# Mutating a nanobody against SepF

The target is cell division protein SepF from Methanobrevibacter: MSFIDTLKRSLGFDEETREPVTSEYADDILENDFYIAPEQPFYEIILIRPRTVDDMDYVFDQIVEENNPVIVDLAFLENEGPDPFQMAGEKIKILRKEYKAEAISLCKGPDKNMIILTPPRIKIIKKE

The starting nanobody, numbered sequentially along its chain, is: EVQLVESGGGLVQAGGSLRLSCVASGITFGDNPLAWYRQPPGNERDWVATIYKTKPTSADSVKGRFTVSRDNAKNTLYLQMNSLEPEDTATYYCWDYKYRIWGQGTLVTVSS

In silico complex, binder last:
Amino acid sequence: MSFIDTLKRSLGFDEETREPVTSEYADDILENDFYIAPEQPFYEIILIRPRTVDDMDYVFDQIVEENNPVIVDLAFLENEGPDPFQMAGEKIKILRKEYKAEAISLCKGPDKNMIILTPPRIKIIKKE
Amino acid sequence: EVQLVESGGGLVQAGGSLRLSCVASGITFGDNPLAWYRQPPGNERDWVATIYKTKPTSADSVKGRFTVSRDNAKNTLYLQMNSLEPEDTATYYCWDYKYRIWGQGTLVTVSS
Repeated sequence: MSFIDTLKRSLGFDEETREPVTSEYADDILENDFYIAPEQPFYEIILIRPRTVDDMDYVFDQIVEENNPVIVDLAFLENEGPDPFQMAGEKIKILRKEYKAEAISLCKGPDKNMIILTPPRIKIIKKE
Repeated sequence: EVQLVESGGGLVQAGGSLRLSCVASGITFGDNPLAWYRQPPGNERDWVATIYKTKPTSADSVKGRFTVSRDNAKNTLYLQMNSLEPEDTATYYCWDYKYRIWGQGTLVTVSS
């Protein structure tokens, strides 16, 4: 370790190191607090407006693999015609019936048809 | 050109086990949701189990006894059936949700 390398760190050349000493330092610091590493500091709710039936694969992945709730705006597929809309509905039915997801309509209007899908861990509670 | 071919059915005693296979040709299963359905004699097709990527799910009637799995390298879907009961007697079908195609079916008969 040369004196030049020490100066580079002092002068904030962190861009050259994609993982600044903080990342390696985080590993060292984790000896006490980090034996039970915290997960991501936030929970994601995904909002998507599918443009093709294949875009519903992302919704499937979020519900089944990532366990994230998803708000889906079906208006674009609905305007494409009855076939794409029915195919999207069939995918939602698989999520509901086979993967035990919950689905609730949030709003429906001329340019919006929004539902929320939640994985089994997240219950939807209606309050008066 | 596109085919799903089930195999592994047969006659088995109650309490026995069978492993069904479904091999695709003309398509690649990839990450498609894949399912097993069964049609008991004189009845409609019933959903048995589905796998999406590596996440399986199954009907309550077979939970704990049947395990669905996939091997994408062999382009094959499997159903491991344990603790078979006479009520499991049916023709078992492979289904690909993306391509919306059925296999020809393989008969499973469970005797008392």

All structures and binding effects here are computer predictions rather than measurements.

1. The first candidate makes Y52F in the starting design, our initial template, and predicted binding is greatly reduced. Tyr52, in the binder's CDR2, lies against the target's Phe60, Asp61, Val64, Glu65 and Tyr99, with a backbone hydrogen bond to Tyr99. Phenylalanine lacks only the hydroxyl, yet the complex can no longer be modelled reliably. A polar group may suit this partly acidic patch, though the contacts do not establish that.

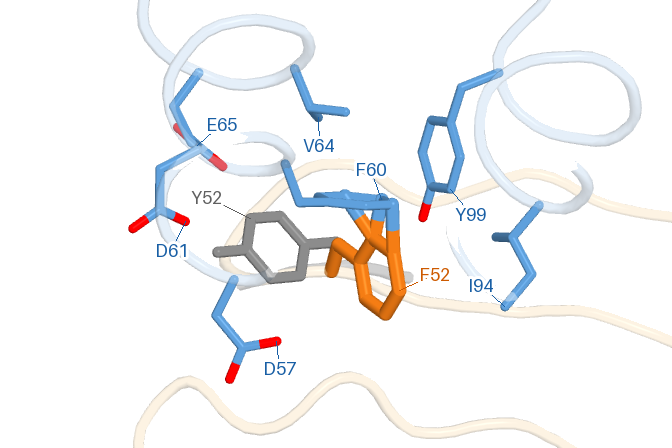
Y52F near the target's Phe60, Val64 and Tyr99, with the old side chain gray, the new one orange and target residues blue. Dashes in these pictures mark polar contacts in a single prediction; the discussion ignores those that don't recur across predictions.

2. With I51V/T54Y, both in CDR2, the nanobody is expected to be a weaker binder. Valine, like isoleucine, only grazes the target's Tyr99, and Tyr54 finds no lasting partner where threonine brushed Glu65. The binder's Pro33 gains contact with Ile94, but Tyr52 loses Asp61 and Val64, and Lys53 loses Glu65. The mutations may act by unsettling their neighbours in the loop.

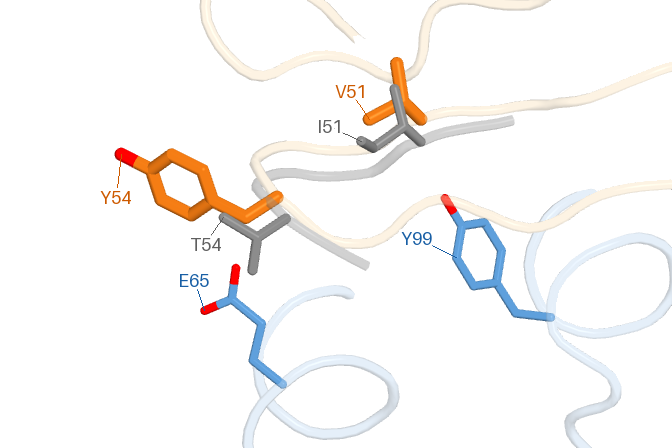
I51V/T54Y beside the target's Glu65 and Tyr99.

3. Y52W/Y97R is predicted to weaken binding severely. In the template, Tyr97 of CDR3 rests on the target's Ile94 and hydrogen-bonds to Glu98. The candidate replaces this ring with a charged chain while enlarging the ring at 52, and no trustworthy binding geometry emerges. Either mutation, or their combination, could be responsible.

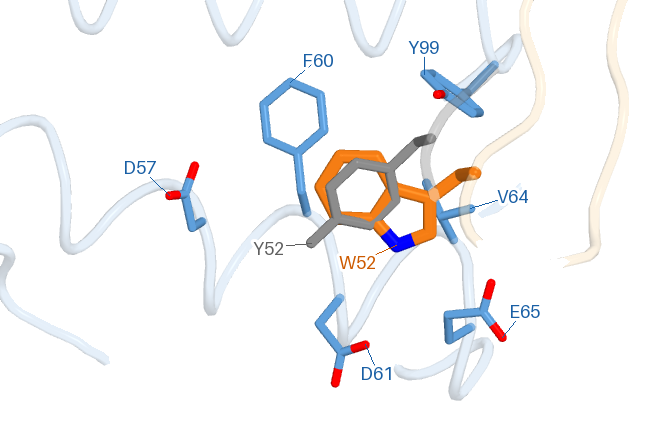
Y52W near the target's Phe60, Asp61, Val64 and Tyr99.

4. For Y52W/T57A, predicted binding is improved. The nanobody shifts on the target, and Trp52 reaches Lys91, Ile94 and Leu95, retains Phe60 and Tyr99, and hydrogen-bonds to Asp57. An indole offers both a broad nonpolar face and a hydrogen-bond donor, which plausibly suits this site. Ala57, also in CDR2, gives up threonine's hydrogen bond to the target's Glu98 backbone but stays against Tyr99. The binder's Lys53 and Lys55 gain Phe60, and Pro33 meets Ile94. Credit belongs to the pair, and this candidate becomes the template.

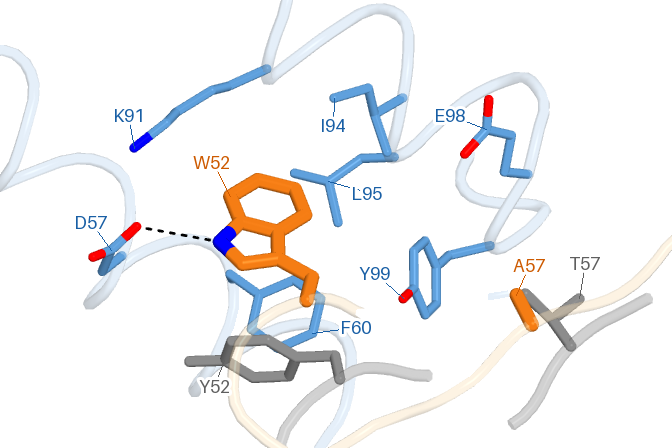
Y52W/T57A among the target's Asp57, Phe60, Ile94, Leu95 and Tyr99.

5. Y97M is expected to give a stronger binder. Methionine gives up tyrosine's hydrogen bond to the target's Glu98, keeps Ile94 and adds contact with Lys91, while the binder's Asn32 gains a hydrogen bond to that lysine. A flexible nonpolar chain may fit between isoleucine and the hydrocarbon stem of lysine better than a rigid ring does. Met97 joins Trp52 and Ala57 in the template.

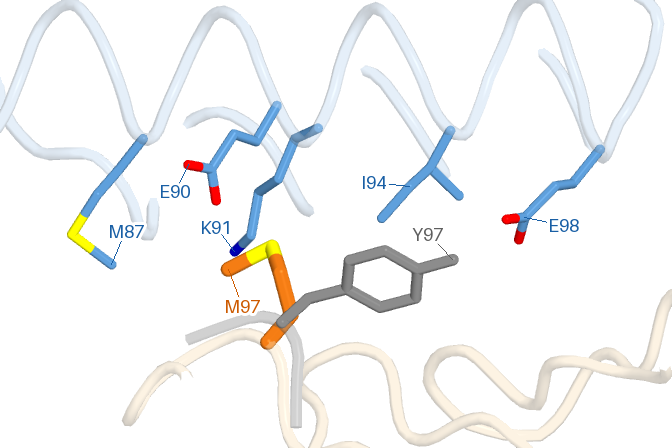
Y97M beside the target's Lys91, Ile94 and Glu98.

6. R100K, in CDR3, is expected to hurt badly. Arg100 formed a salt bridge with the target's Glu90 in the starting design, but in the template it leans against Met87. Lysine preserves the charge, yet the model cannot settle on a complex. Arginine's reach or its flat guanidinium group may therefore matter beyond charge alone.

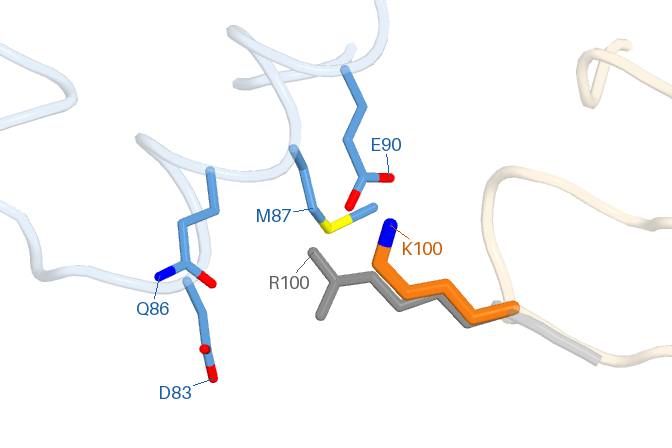
R100K laid onto the template's pose, near the target's Met87 and Glu90.

7. Predicted binding is sharply reduced by P33E, in CDR1. Proline sat against the target's Ile94, whereas glutamate touches Phe60 and forms a salt bridge with Lys91 but comes close to the like-charged Asp57. The binder's Asn32 loses its bond to Lys91, and Trp52 loses Lys91 and switches its hydrogen bond from Asp57 to Asp61. Repulsion and rearrangement seem to outweigh the new salt bridge.

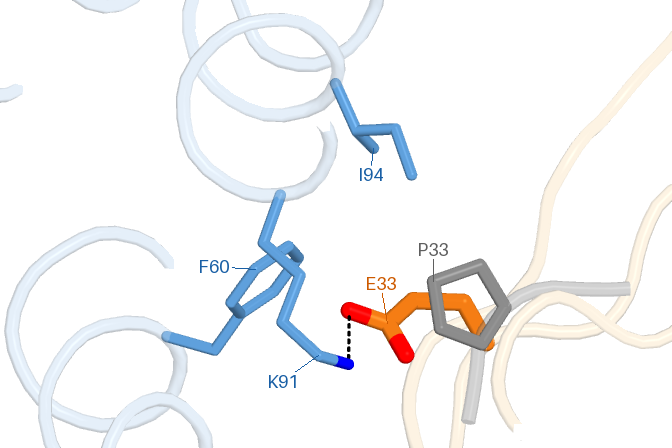
P33E among the target's Phe60, Lys91 and Ile94.

8. The I51V/R100D candidate is expected to be a far weaker binder, and its placement on the target is uncertain. The binder's Ile51 has only a glancing contact with Tyr99, while Arg100 lies on Met87. A short, negative aspartate seems ill suited to a region flanked by the target's Asp83 and Glu90, although the valine may also contribute.

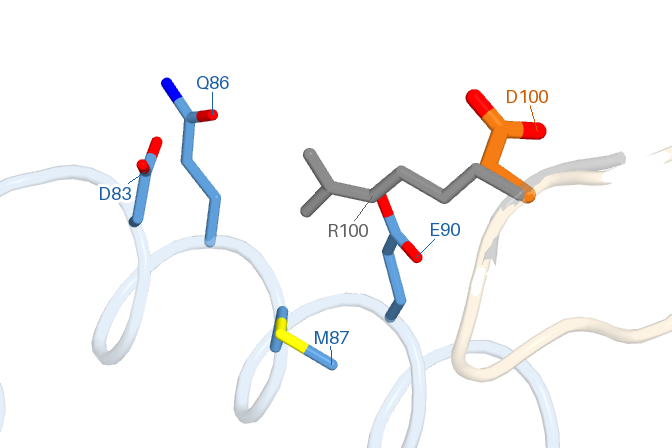
R100D laid onto the template's pose, near the target's Asp83, Met87 and Glu90.

9. A57W is predicted to weaken binding greatly. The binder's Ala57 sits snugly against the target's Glu98 and Tyr99, and with tryptophan there no dependable complex is found. Since threonine and alanine are both accommodated, the likely difficulty is too much bulk.

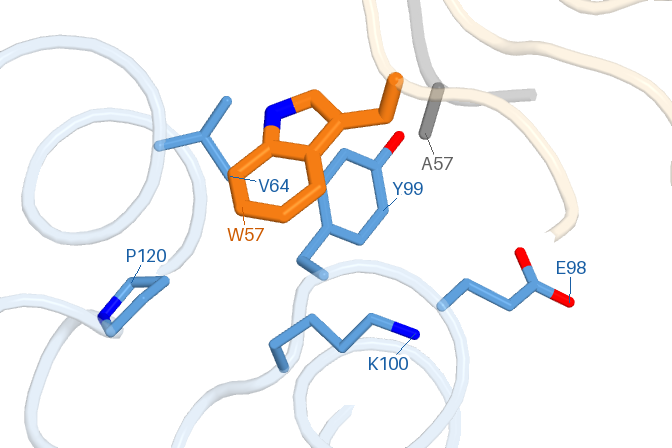
A57W near the target's Val64, Glu98 and Tyr99.

10. With P33S/K55P, predicted binding is much reduced, leaving no well-defined arrangement. Serine removes the proline ring that meets the target's Ile94. In CDR2, Lys55 lies along Phe60, Val64 and Glu65 and makes a backbone hydrogen bond to Tyr99. Proline lacks both that long side chain and a backbone NH, so either mutation could be costly.

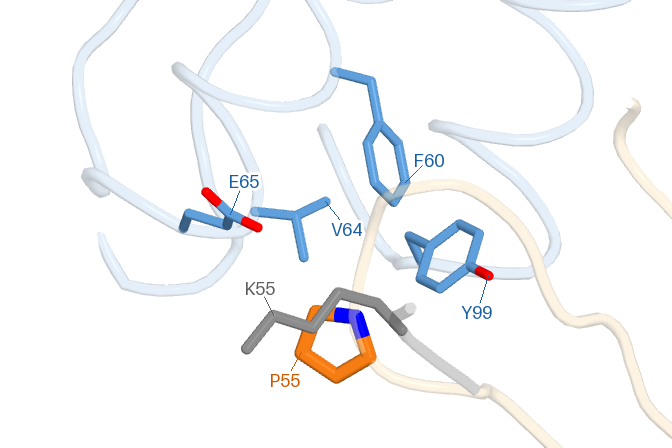
K55P laid onto the template's pose, near the target's Phe60, Val64, Glu65 and Tyr99.

11. P33L/I51T is expected to hurt. Leu33 keeps the target's Ile94 and adds Phe60, while Thr51 remains at the fringe of Tyr99. As with P33E, however, the binder's Asn32 and Trp52 lose Lys91, and Trp52 trades its Asp57 hydrogen bond for one to Asp61. The repeated pattern suggests that proline helps seat the tryptophan, though Thr51 may share the blame here.

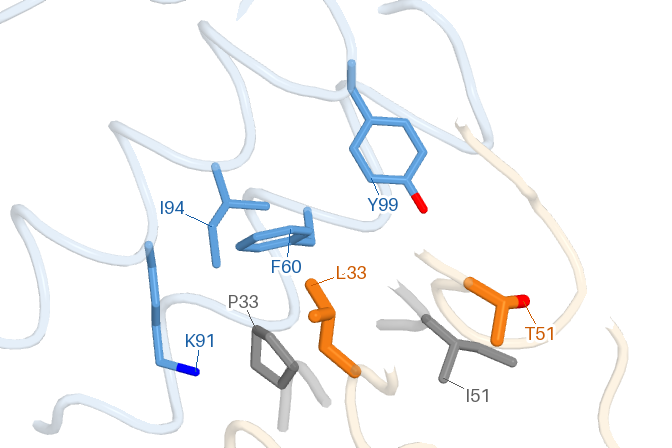
P33L/I51T near the target's Phe60, Ile94 and Tyr99.

12. N32Y/K55N is predicted to weaken binding. In CDR1, tyrosine only skims the target's Asp57 and Lys91, forfeiting asparagine's hydrogen bond. Asn55 retains Phe60, Val64 and the backbone bond to Tyr99, and hydrogen-bonds to Glu65. Elsewhere, the binder's Met97 moves from Ile94 to Glu90, and framework Trp47 loses its hydrogen bond to Glu98. These losses may explain the decline, but neither mutation is isolated.

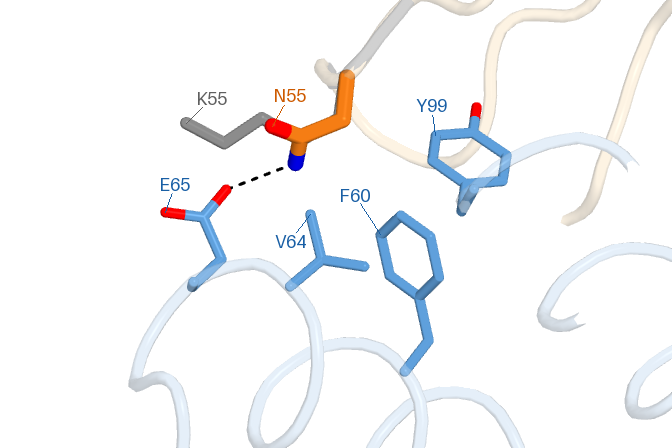
K55N beside the target's Phe60, Val64, Glu65 and Tyr99.

13. T54D leaves predicted binding essentially unchanged. Threonine hardly reaches the target's Glu65, and aspartate makes no persistent contact, while the binder's Arg100 picks up Gln86. Position 54 appears peripheral enough to tolerate a negative charge. The template keeps Thr54.

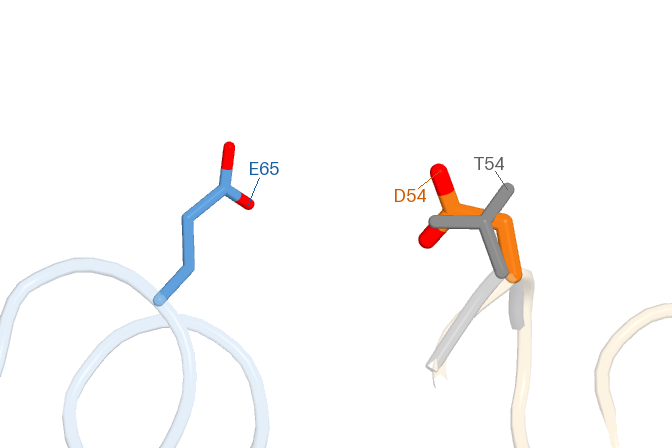
T54D near the target's Glu65.

14. N32E/T50W is expected to make a much weaker binder, and the model finds no convincing fit. The binder's Asn32 hydrogen-bonds to Lys91, and Thr50 in CDR2 to Glu98. Glutamate could in principle pair with the lysine but adds charge near the target's Asp57, while tryptophan may crowd the space beside Glu98. Their effects cannot be separated.

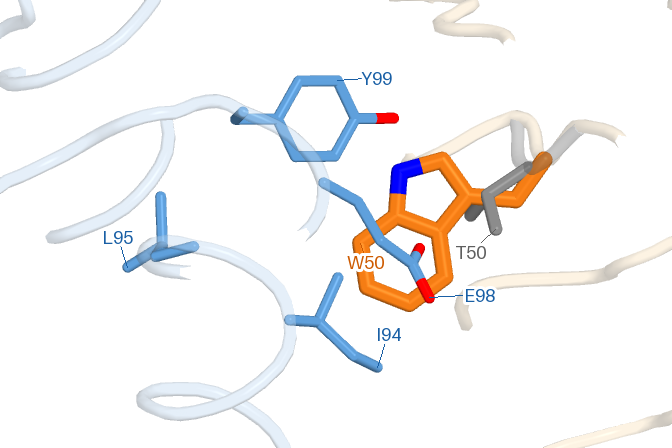
T50W laid onto the template's pose, near the target's Ile94, Glu98 and Tyr99.

15. With A57V, predicted binding is about the same. Valine touches the target's Glu98 and Tyr99 just as alanine does. Taken with A57W, this suggests room for a small branched side chain, with no evident reward for filling it. Alanine stays in the template.

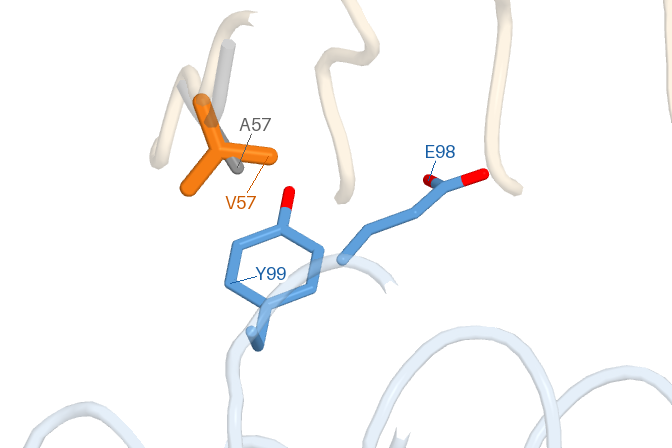
A57V against the target's Glu98 and Tyr99.

16. P56A/R100Y is expected to hurt severely, with no reliable complex to inspect. Pro56 makes only slight contact with the target's Tyr99 but may stiffen CDR2. Tyrosine replaces the arginine that meets Met87. Every replacement of Arg100 has fared poorly, although only R100K tests that position alone.

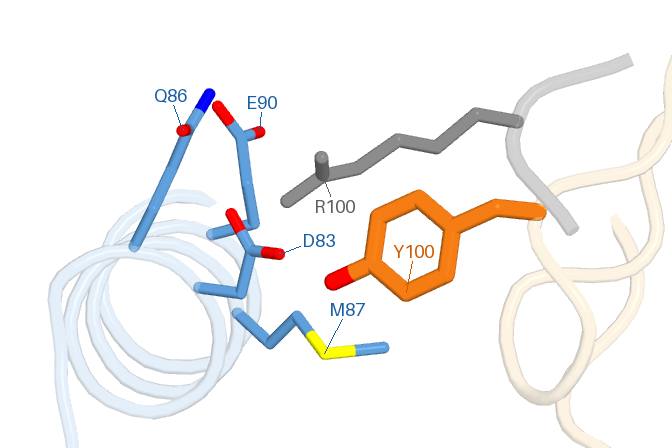
R100Y near the target's Gln86, Met87 and Glu90.

17. The reversion W52Y greatly reduces predicted binding. The template's Trp52 spans the target's Phe60, Lys91, Ile94, Leu95 and Tyr99 and hydrogen-bonds to Asp57. Tyrosine served in the starting design, but alongside the binder's Ala57 and Met97 it yields no credible complex. What position 52 needs evidently depends on the surrounding residues.

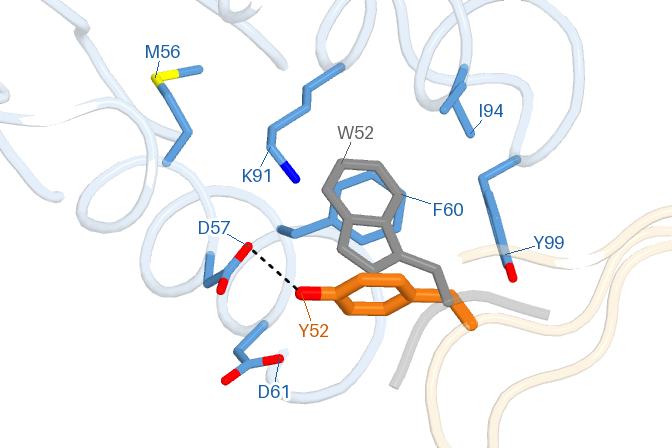
W52Y near the target's Asp57, Phe60, Ile94 and Tyr99.

18. W52H is predicted to weaken binding drastically, leaving the nanobody's position unresolved. Histidine can donate a hydrogen bond, but its small, polar ring probably cannot cover the target's Phe60, Ile94 and Leu95 as tryptophan does. In this template, a ring with a donor is apparently not enough.

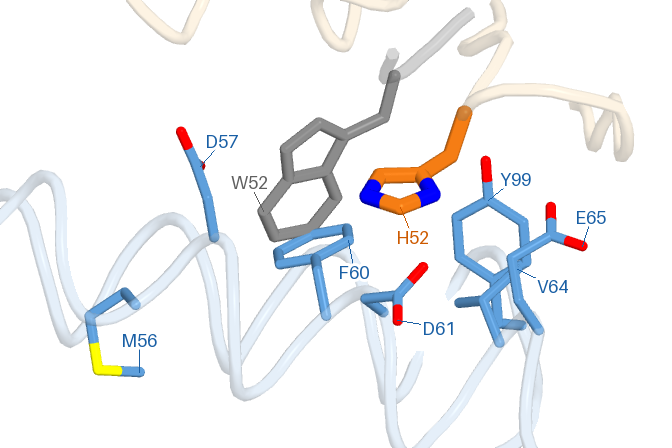
W52H near the target's Asp57, Phe60 and Tyr99.

19. For T50D/M97S, predicted binding is far lower, and no clear binding mode remains. Aspartate puts a negative charge where the binder's Thr50 hydrogen-bonds to the target's Glu98. Serine removes most of the chain that meets Lys91 and Ile94. Repulsion and lost nonpolar contact are both plausible causes.

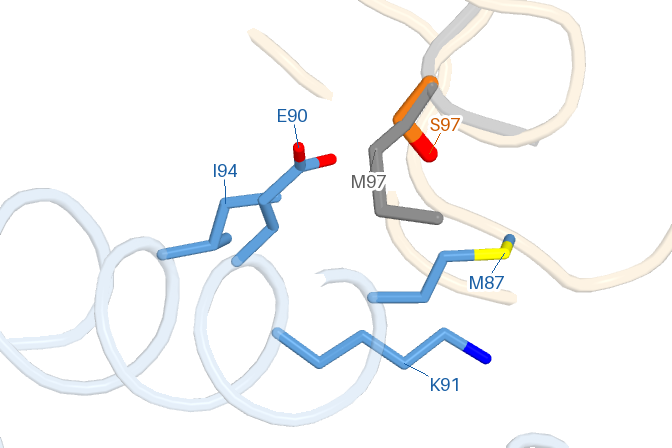
M97S laid onto the template's pose, near the target's Lys91 and Ile94.

The best design is candidate 5, carrying Y52W/T57A/Y97M. It is expected to be a much stronger binder than the starting nanobody, and its interface is modelled with confidence.

Its sequence is: EVQLVESGGGLVQAGGSLRLSCVASGITFGDNPLAWYRQPPGNERDWVATIWKTKPASADSVKGRFTVSRDNAKNTLYLQMNSLEPEDTATYYCWDMKYRIWGQGTLVTVSS

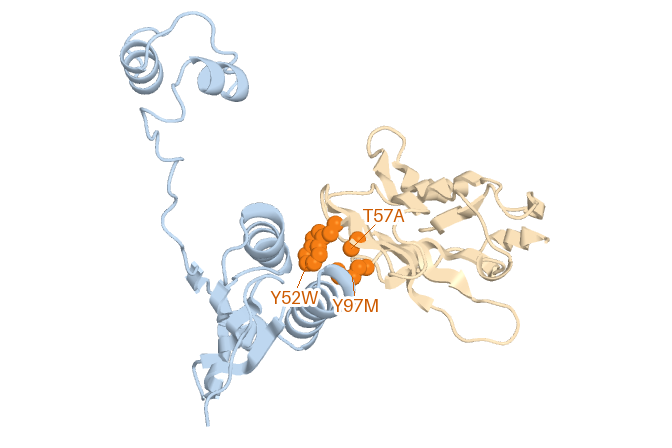
The final complex, with the target pale blue, the binder pale orange and the mutated side chains as orange spheres.

Against this helical face of SepF, the predictions favor a nonpolar centre with polar partners around it. Tryptophan at binder position 52 covers the target's Phe60, Ile94, Leu95 and Tyr99 while hydrogen-bonding to Asp57. Flexible methionine at 97 and compact proline at 33 add cover over Ile94. Position 57 needs a small side chain, such as alanine or valine, and position 100 favors arginine against Met87.

Around the centre, the favored design pairs the binder's Asn32 with Lys91, Trp47 and Thr50 with Glu98, and Lys53 with Asp61, while Lys55 lies along Phe60, Val64 and Glu65. These preferences are less certain, because those binder positions were changed only in pairs or not at all.

The predictions argue against a smaller ring at 52 in this setting, great bulk at 57, and even lysine at 100. They also discourage acidic residues close to the target's own carboxylates, most directly at 33, although peripheral position 54 tolerates one.